Student: A tryptophan lies on one strand of a bacterial BrnT family toxin, next to a pair of glutamates, and a nanobody is modelled against that surface.

The target is: MIFDWDDLKAESNKSKHGVSFSEAATSFSDPNAIEFLDGKNSDKEDRWILVGLSSKLQLLLIVFVEREEKVIRIVSARKAVKDEINQYFSRIKK

The starting nanobody is: DVQLVESGGGLVQPGGSLRLSCAASGDTISRYRMGWYRQAPGKQRELVATINPFGNTNYADSVKGRFTISRDNAKNTVYLQMNSLRPEDTAVYYCNAELVLSIFISAEYWGQGTLVTVSS

How do they meet?

Tutor: The nanobody's CDR1 and CDR2 sit around that tryptophan, target Trp48, while CDR3 reaches toward target Phe36, Gln87 and Arg91. Numbering runs sequentially along each chain, not by an antibody scheme. Every structure and binding outcome here comes from a computer prediction, not a measurement.

Student: The first nanobody variant combines Arg31Phe in CDR1, Pro53Ala in CDR2 and Ser106Gln in CDR3. How does it fare?

Tutor: It scores far below the start, which remains the current lead. Originally, binder Arg31 and Pro53 both rest against target Trp48, while Ser106 only grazes target Arg91. Disturbing both neighbours of the tryptophan may be costly, but the variant cannot be placed reliably, so its contacts are unknown.

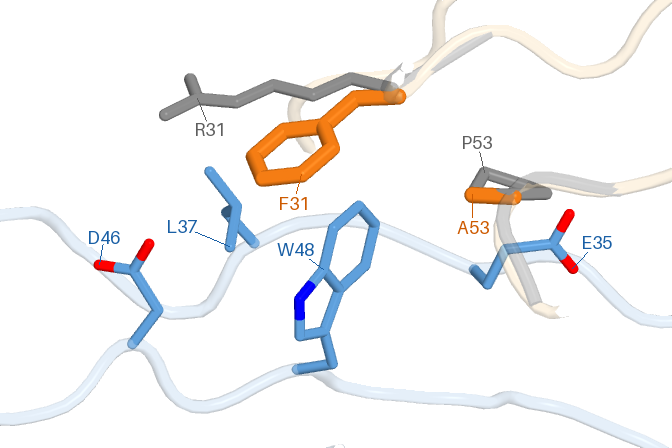
Arg31Phe and Pro53Ala, laid onto the earlier pose near target Glu35, Leu37 and Trp48, with old side chains gray, new ones orange and target residues blue. Dashes in these pictures mark polar contacts in a single prediction; only those that persist from model to model count as bonds in the text.

Student: What about Phe54Tyr and Asn56Thr in CDR2, with Phe104Ile in CDR3?

Tutor: They are predicted to be strongly deleterious. In the current lead, binder Phe54 nestles among target Glu35, Trp48, Phe64, Glu66 and Ile72, Asn56 hydrogen-bonds to the backbone of target Phe28, and Phe104 lies against target Gln87. Again no trustworthy pose emerges, and no single mutation can be blamed.

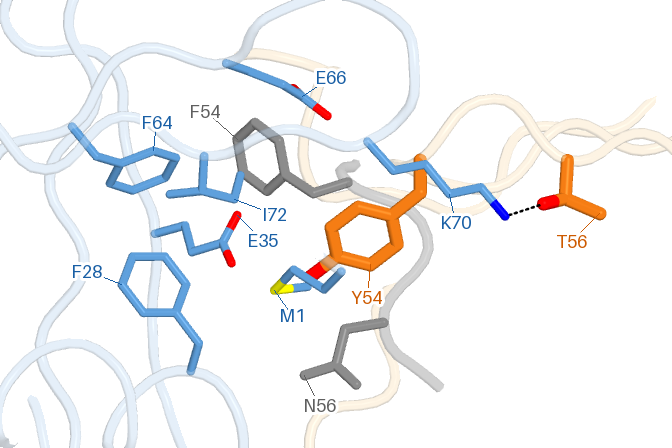
Phe54Tyr and Asn56Thr near target Phe28, Glu35, Phe64 and Glu66.

Student: And Asn56Ile with Ile103Leu?

Tutor: This pair is predicted to strengthen binding and becomes the current lead. Binder Ile56 trades a hydrogen bond for nonpolar contact with target Met1 and Phe28. In CDR3, Leu103 stays against target Phe36, exchanges Val51 for Ile34, and moves its backbone hydrogen bond from Arg91 to Gln87. Other polar links to target Arg91 and Lys93 disappear, so improved hydrophobic fit may outweigh them.

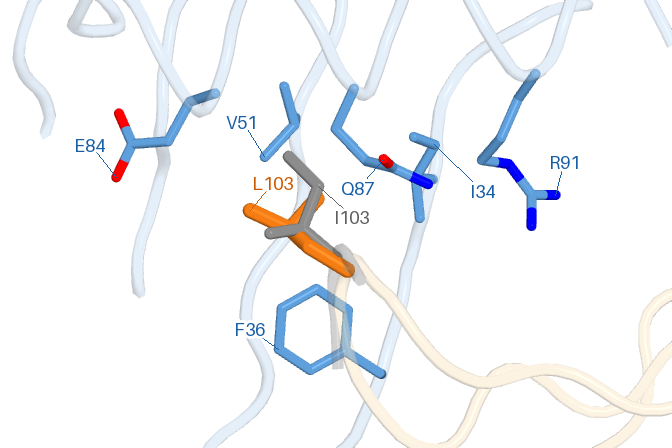
Ile103Leu among target Ile34, Phe36, Val51, Gln87 and Arg91.

Student: What does Phe54Glu do alone?

Tutor: It scores far below the current lead, without a dependable pose. The likely reason is that it removes a ring from the hydrophobic surface of target Phe64 and Ile72 and puts negative charge beside target Glu35 and Glu66.

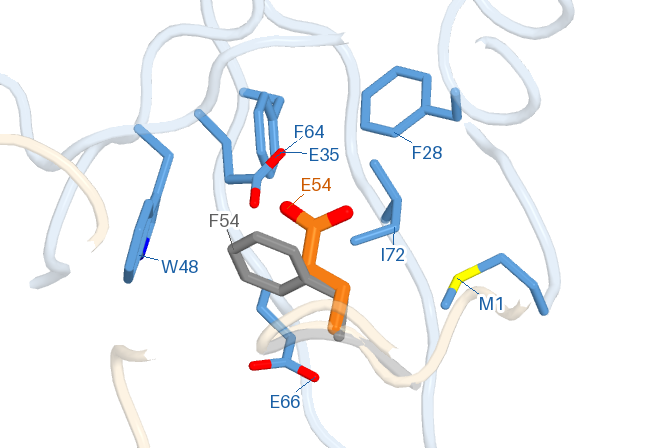
Phe54Glu, laid onto the earlier pose, near target Glu35, Phe64, Glu66 and Ile72.

Student: And its neighbour, with Pro53Leu?

Tutor: That is predicted to be strongly beneficial and is carried forward. Binder Leu53 touches target Glu35 and Trp48 just as proline does, but the surroundings adjust. Binder Phe54 leaves target Trp48 and Glu66 for Met1, and framework Leu47 gains contact with target Lys93 and Lys94. The larger side chain may help by reseating the loop.

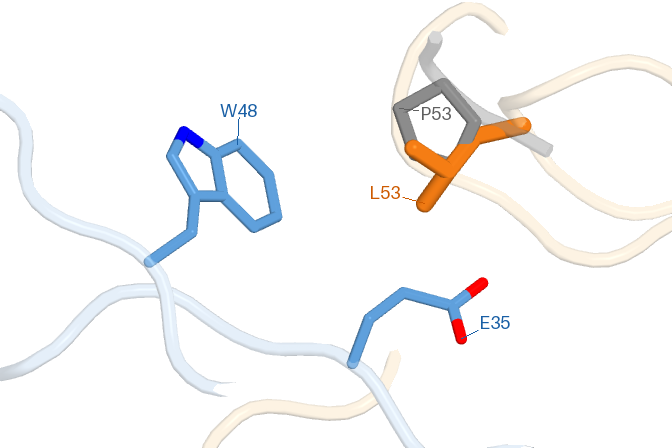
Pro53Leu beside target Glu35 and Trp48.

Student: Suppose Leu53Pro comes with Ser102Thr in CDR3?

Tutor: The variant scores below the current lead, so leucine stays. Binder Phe54 returns to its earlier contacts, and Leu47 lets go of the target lysines. Position 102 only skims target Phe36 with either residue. Losing leucine plausibly explains the drop, though threonine may contribute.

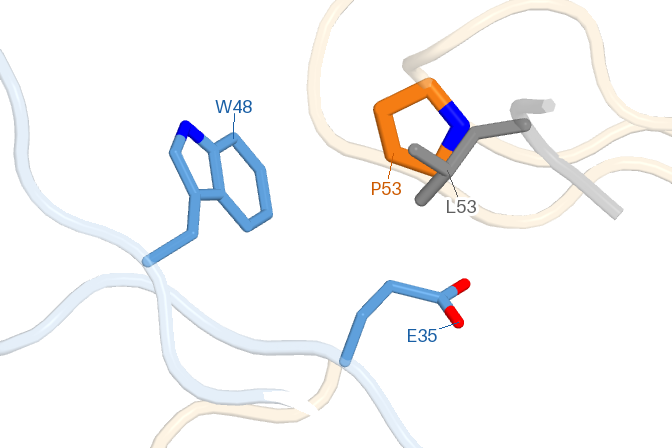
Leu53Pro beside target Glu35 and Trp48.

Student: How about Arg31Met and Leu53Lys?

Tutor: Together they are predicted to weaken binding greatly. Both new side chains still reach target Trp48, but binder Met31 loses target Leu37 and Lys53 loses target Glu35. Despite the nearby glutamates, the lysine forms no salt bridge, so its charge may go uncompensated.

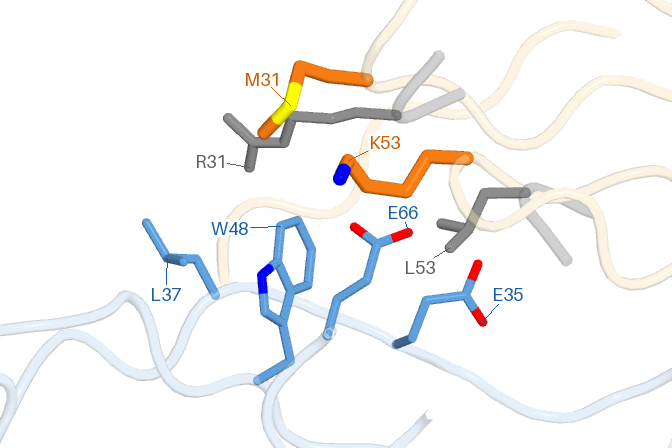
Leu53Lys and Arg31Met near target Glu35, Leu37, Trp48 and Glu66.

Student: Next are Arg33Tyr in CDR1, Asn52Lys in CDR2, and Phe104Ile.

Tutor: This variant falls far below the current lead. Binder position 33 moves its hydrogen bond from the backbone of target Ala33 to that of Glu35. Lys52, replacing a marginal contact, bonds to the backbone of target Pro31 and Ala33, while Ile104 keeps target Gln87. Binder Leu47 loses the target lysines, but the contacts do not clearly explain so large a drop.

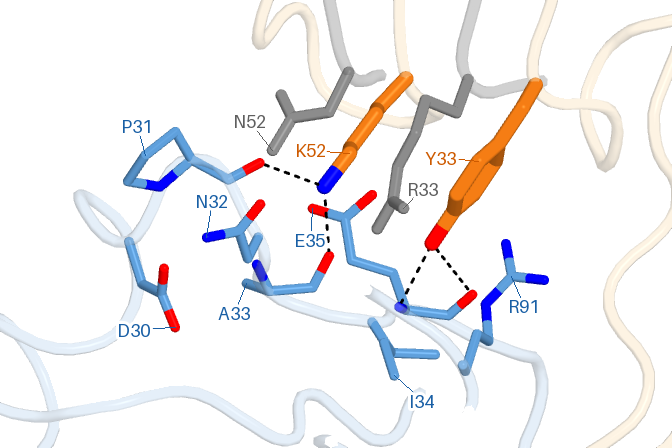
Arg33Tyr and Asn52Lys near target Pro31, Ala33 and Glu35.

Student: What happens with Asn58Gly in CDR2, plus Glu98Lys and Ser106Phe in CDR3?

Tutor: The combination is predicted to be highly deleterious, and the pose shifts. In the current lead, binder Glu98 forms salt bridges with target Arg91 and Lys93, and Ser106 hydrogen-bonds to Arg91. Lys98 finds no lasting partner, Phe106 merely leans on the arginine, and Gly58 loosens the contact with target Pro31. Charge reversal beside a basic patch is a plausible cause, though it is not isolated.

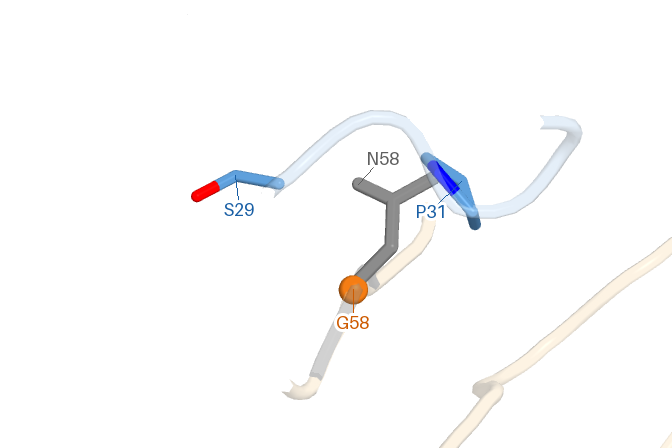
Asn58Gly near target Ser29 and Pro31, with the old binder laid onto the new pose.

Student: And Thr57Leu alone, in CDR2?

Tutor: It scores below the current lead. Either side chain only brushes target Pro31, so the contacts do not explain the loss.

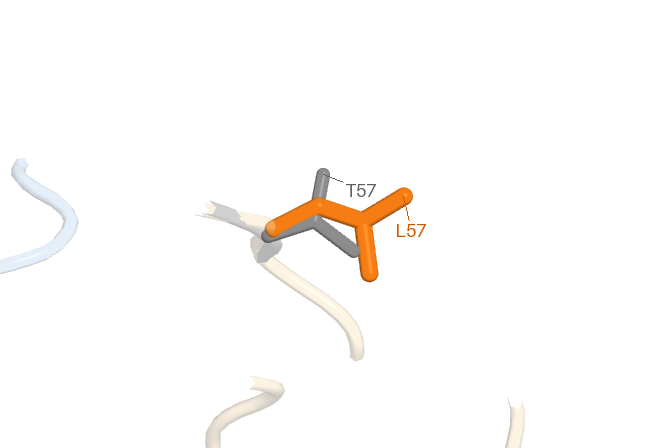
Thr57Leu, with no target residue close enough to be drawn.

Student: What about Ser102Asn?

Tutor: That is predicted to weaken binding sharply. Asparagine makes fuller contact with target Phe36 than serine does, but binder Glu98 loses its salt bridge to target Lys93, Leu47 loses the target lysines, and Arg33 ends up near the like-charged target Arg91. A bigger residue here may disturb how the rest of the nanobody sits.

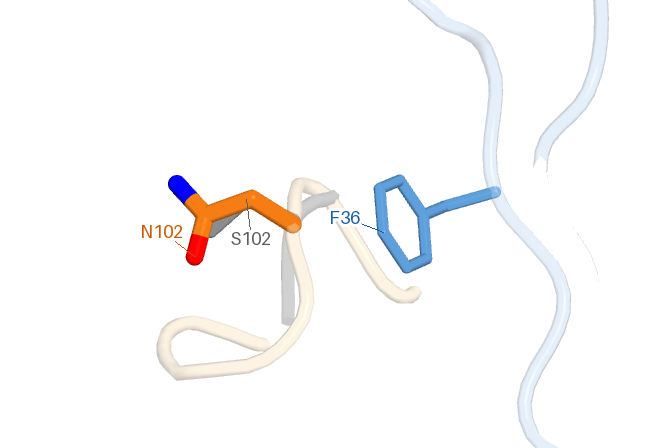
Ser102Asn beside target Phe36.

Student: How do Ile56Ala and Leu103Ile fare?

Tutor: They score far below the current lead. Binder Ile56 there covers target Met1, Ser29 and Pro31, which alanine no longer holds. Ile103 keeps leucine's contacts and adds target Val51 and a backbone hydrogen bond to Arg91. That points toward the loss at 56, although the pair cannot be separated.

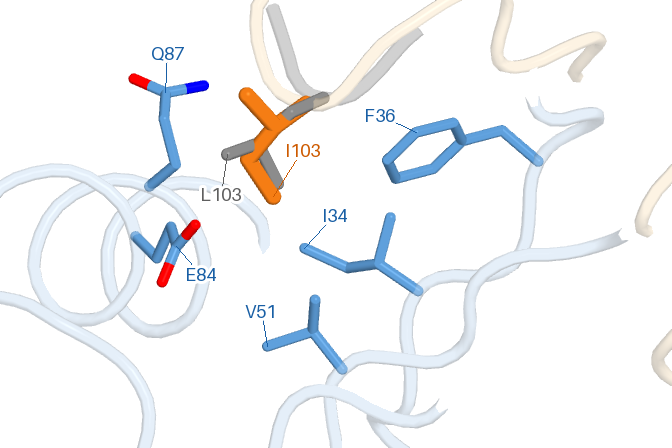
Leu103Ile among target Ile34, Phe36, Val51, Glu84 and Gln87.

Student: And Arg31Met with Leu53His?

Tutor: The pair is predicted to be strongly deleterious. Binder Met31 keeps target Leu37 and Trp48 this time. His53 stays on Trp48 and hydrogen-bonds to target Glu66, but gives up Glu35, and binder Leu47 loses the target lysines. Both variants with Met31 also put a polar residue at 53, so either change could be responsible.

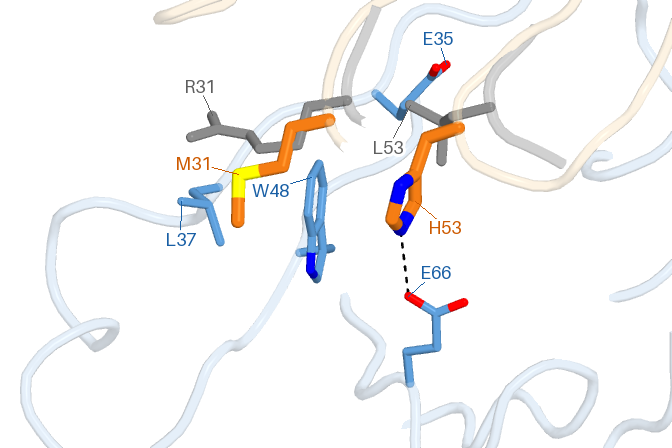
Leu53His and Arg31Met near target Glu35, Leu37, Trp48 and Glu66.

Student: What about Val100Gly, Leu103Phe and Ser106Ala, all in CDR3?

Tutor: They score below the current lead. Binder Gly100 trades contact with target Phe36 for a backbone hydrogen bond to Leu37. Phe103 keeps leucine's partners and adds target Val51. Ala106 cannot hydrogen-bond to target Arg91, and binder Glu108 loses its salt bridge to target Lys93. These losses seem to outweigh the gains, which include a salt bridge from binder Arg31 to target Asp46.

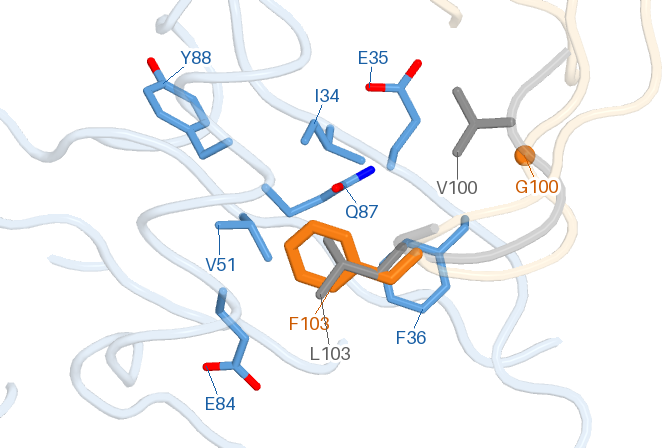
Leu103Phe and Val100Gly near target Ile34, Phe36, Val51 and Gln87.

Student: And Leu101Gly with Ser102Val in the same loop?

Tutor: Predicted binding is much weaker, and the complex cannot be modelled with confidence. Both original residues only graze the target around Phe36, so lost contacts explain little. A flexible glycine beside a branched valine might change the loop's shape.

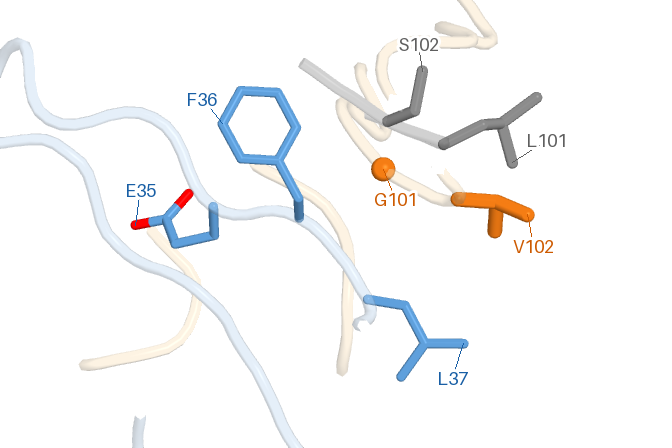
Leu101Gly and Ser102Val near target Glu35, Phe36 and Leu37.

Student: What do Glu98Trp and Phe104Val do?

Tutor: They put the variant far below the current lead. Binder Trp98 lies against target Arg91 but cannot replace glutamate's salt bridges to Arg91 and Lys93, while Val104 still touches target Gln87. Losing the negative charge is a reasonable suspect, although every variant replacing Phe104 also scores poorly.

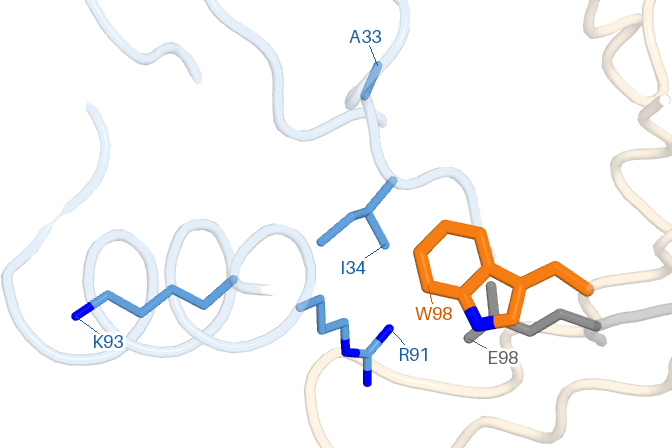
Glu98Trp near target Ala33, Ile34, Arg91 and Lys93.

Student: And Asn52Ser, Leu53Pro and Phe54His together?

Tutor: They are predicted to be beneficial and become the current lead. Binder Ser52 hydrogen-bonds to target Glu35, which asparagine hardly reaches, and Pro53 keeps target Glu35 and Trp48. His54 gives up target Met1 and Phe28, retains Phe64 and Ile72, adds Trp48, and hydrogen-bonds to both Glu35 and Glu66. A ring that also donates hydrogen bonds may suit this partly hydrophobic, partly acidic pocket, but the credit belongs to the combination.

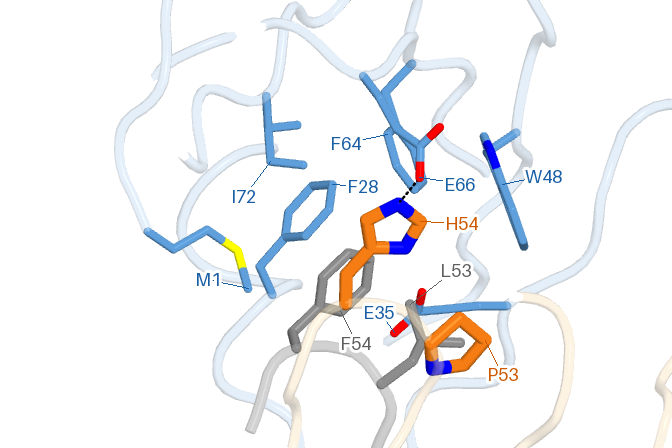
Phe54His and Leu53Pro near target Glu35, Trp48, Phe64, Glu66 and Ile72.

Student: Which design is best overall?

Tutor: That last variant, which scores far above the start and has a confidently predicted interface. It carries Asn52Ser, Phe54His, Asn56Ile and Ile103Leu, with proline back at 53.

Its sequence is: DVQLVESGGGLVQPGGSLRLSCAASGDTISRYRMGWYRQAPGKQRELVATISPHGITNYADSVKGRFTISRDNAKNTVYLQMNSLRPEDTAVYYCNAELVLSLFISAEYWGQGTLVTVSS

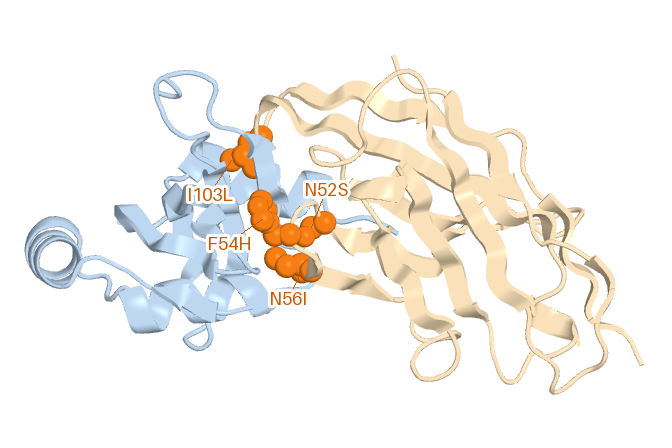
The whole final complex, with the target pale blue, the binder pale orange and side chains that differ from the start as orange spheres.

Student: So what does this target want from a binder?

Tutor: Around target Glu35, Trp48, Phe64 and Glu66, the predictions favor a ring at binder 54, best as histidine alongside Ser52 and Pro53. With Asn52 and Phe54, leucine is preferred at 53, so these positions should be chosen together. Binder Arg31 covers target Leu37 and Trp48 in every lead.

They also favor hydrophobic side chains at binder 56, near target Phe28 and Pro31, and at 100 and 103, against target Phe36. Ile56, Val100 and Leu103 fill those roles, with Phe104 beside target Gln87. The target's basic Arg91 and Lys93 are matched by binder Glu98 and Glu108, with a hydrogen bond from Ser106.

The clearest things to avoid, because single mutations show them, are glutamate at 54, asparagine at 102 and, less severely, leucine at 57. With less certainty, the predictions also disfavor polar residues at 53, alanine at 56, anything larger than serine at 102, and loss of the negative charge at 98.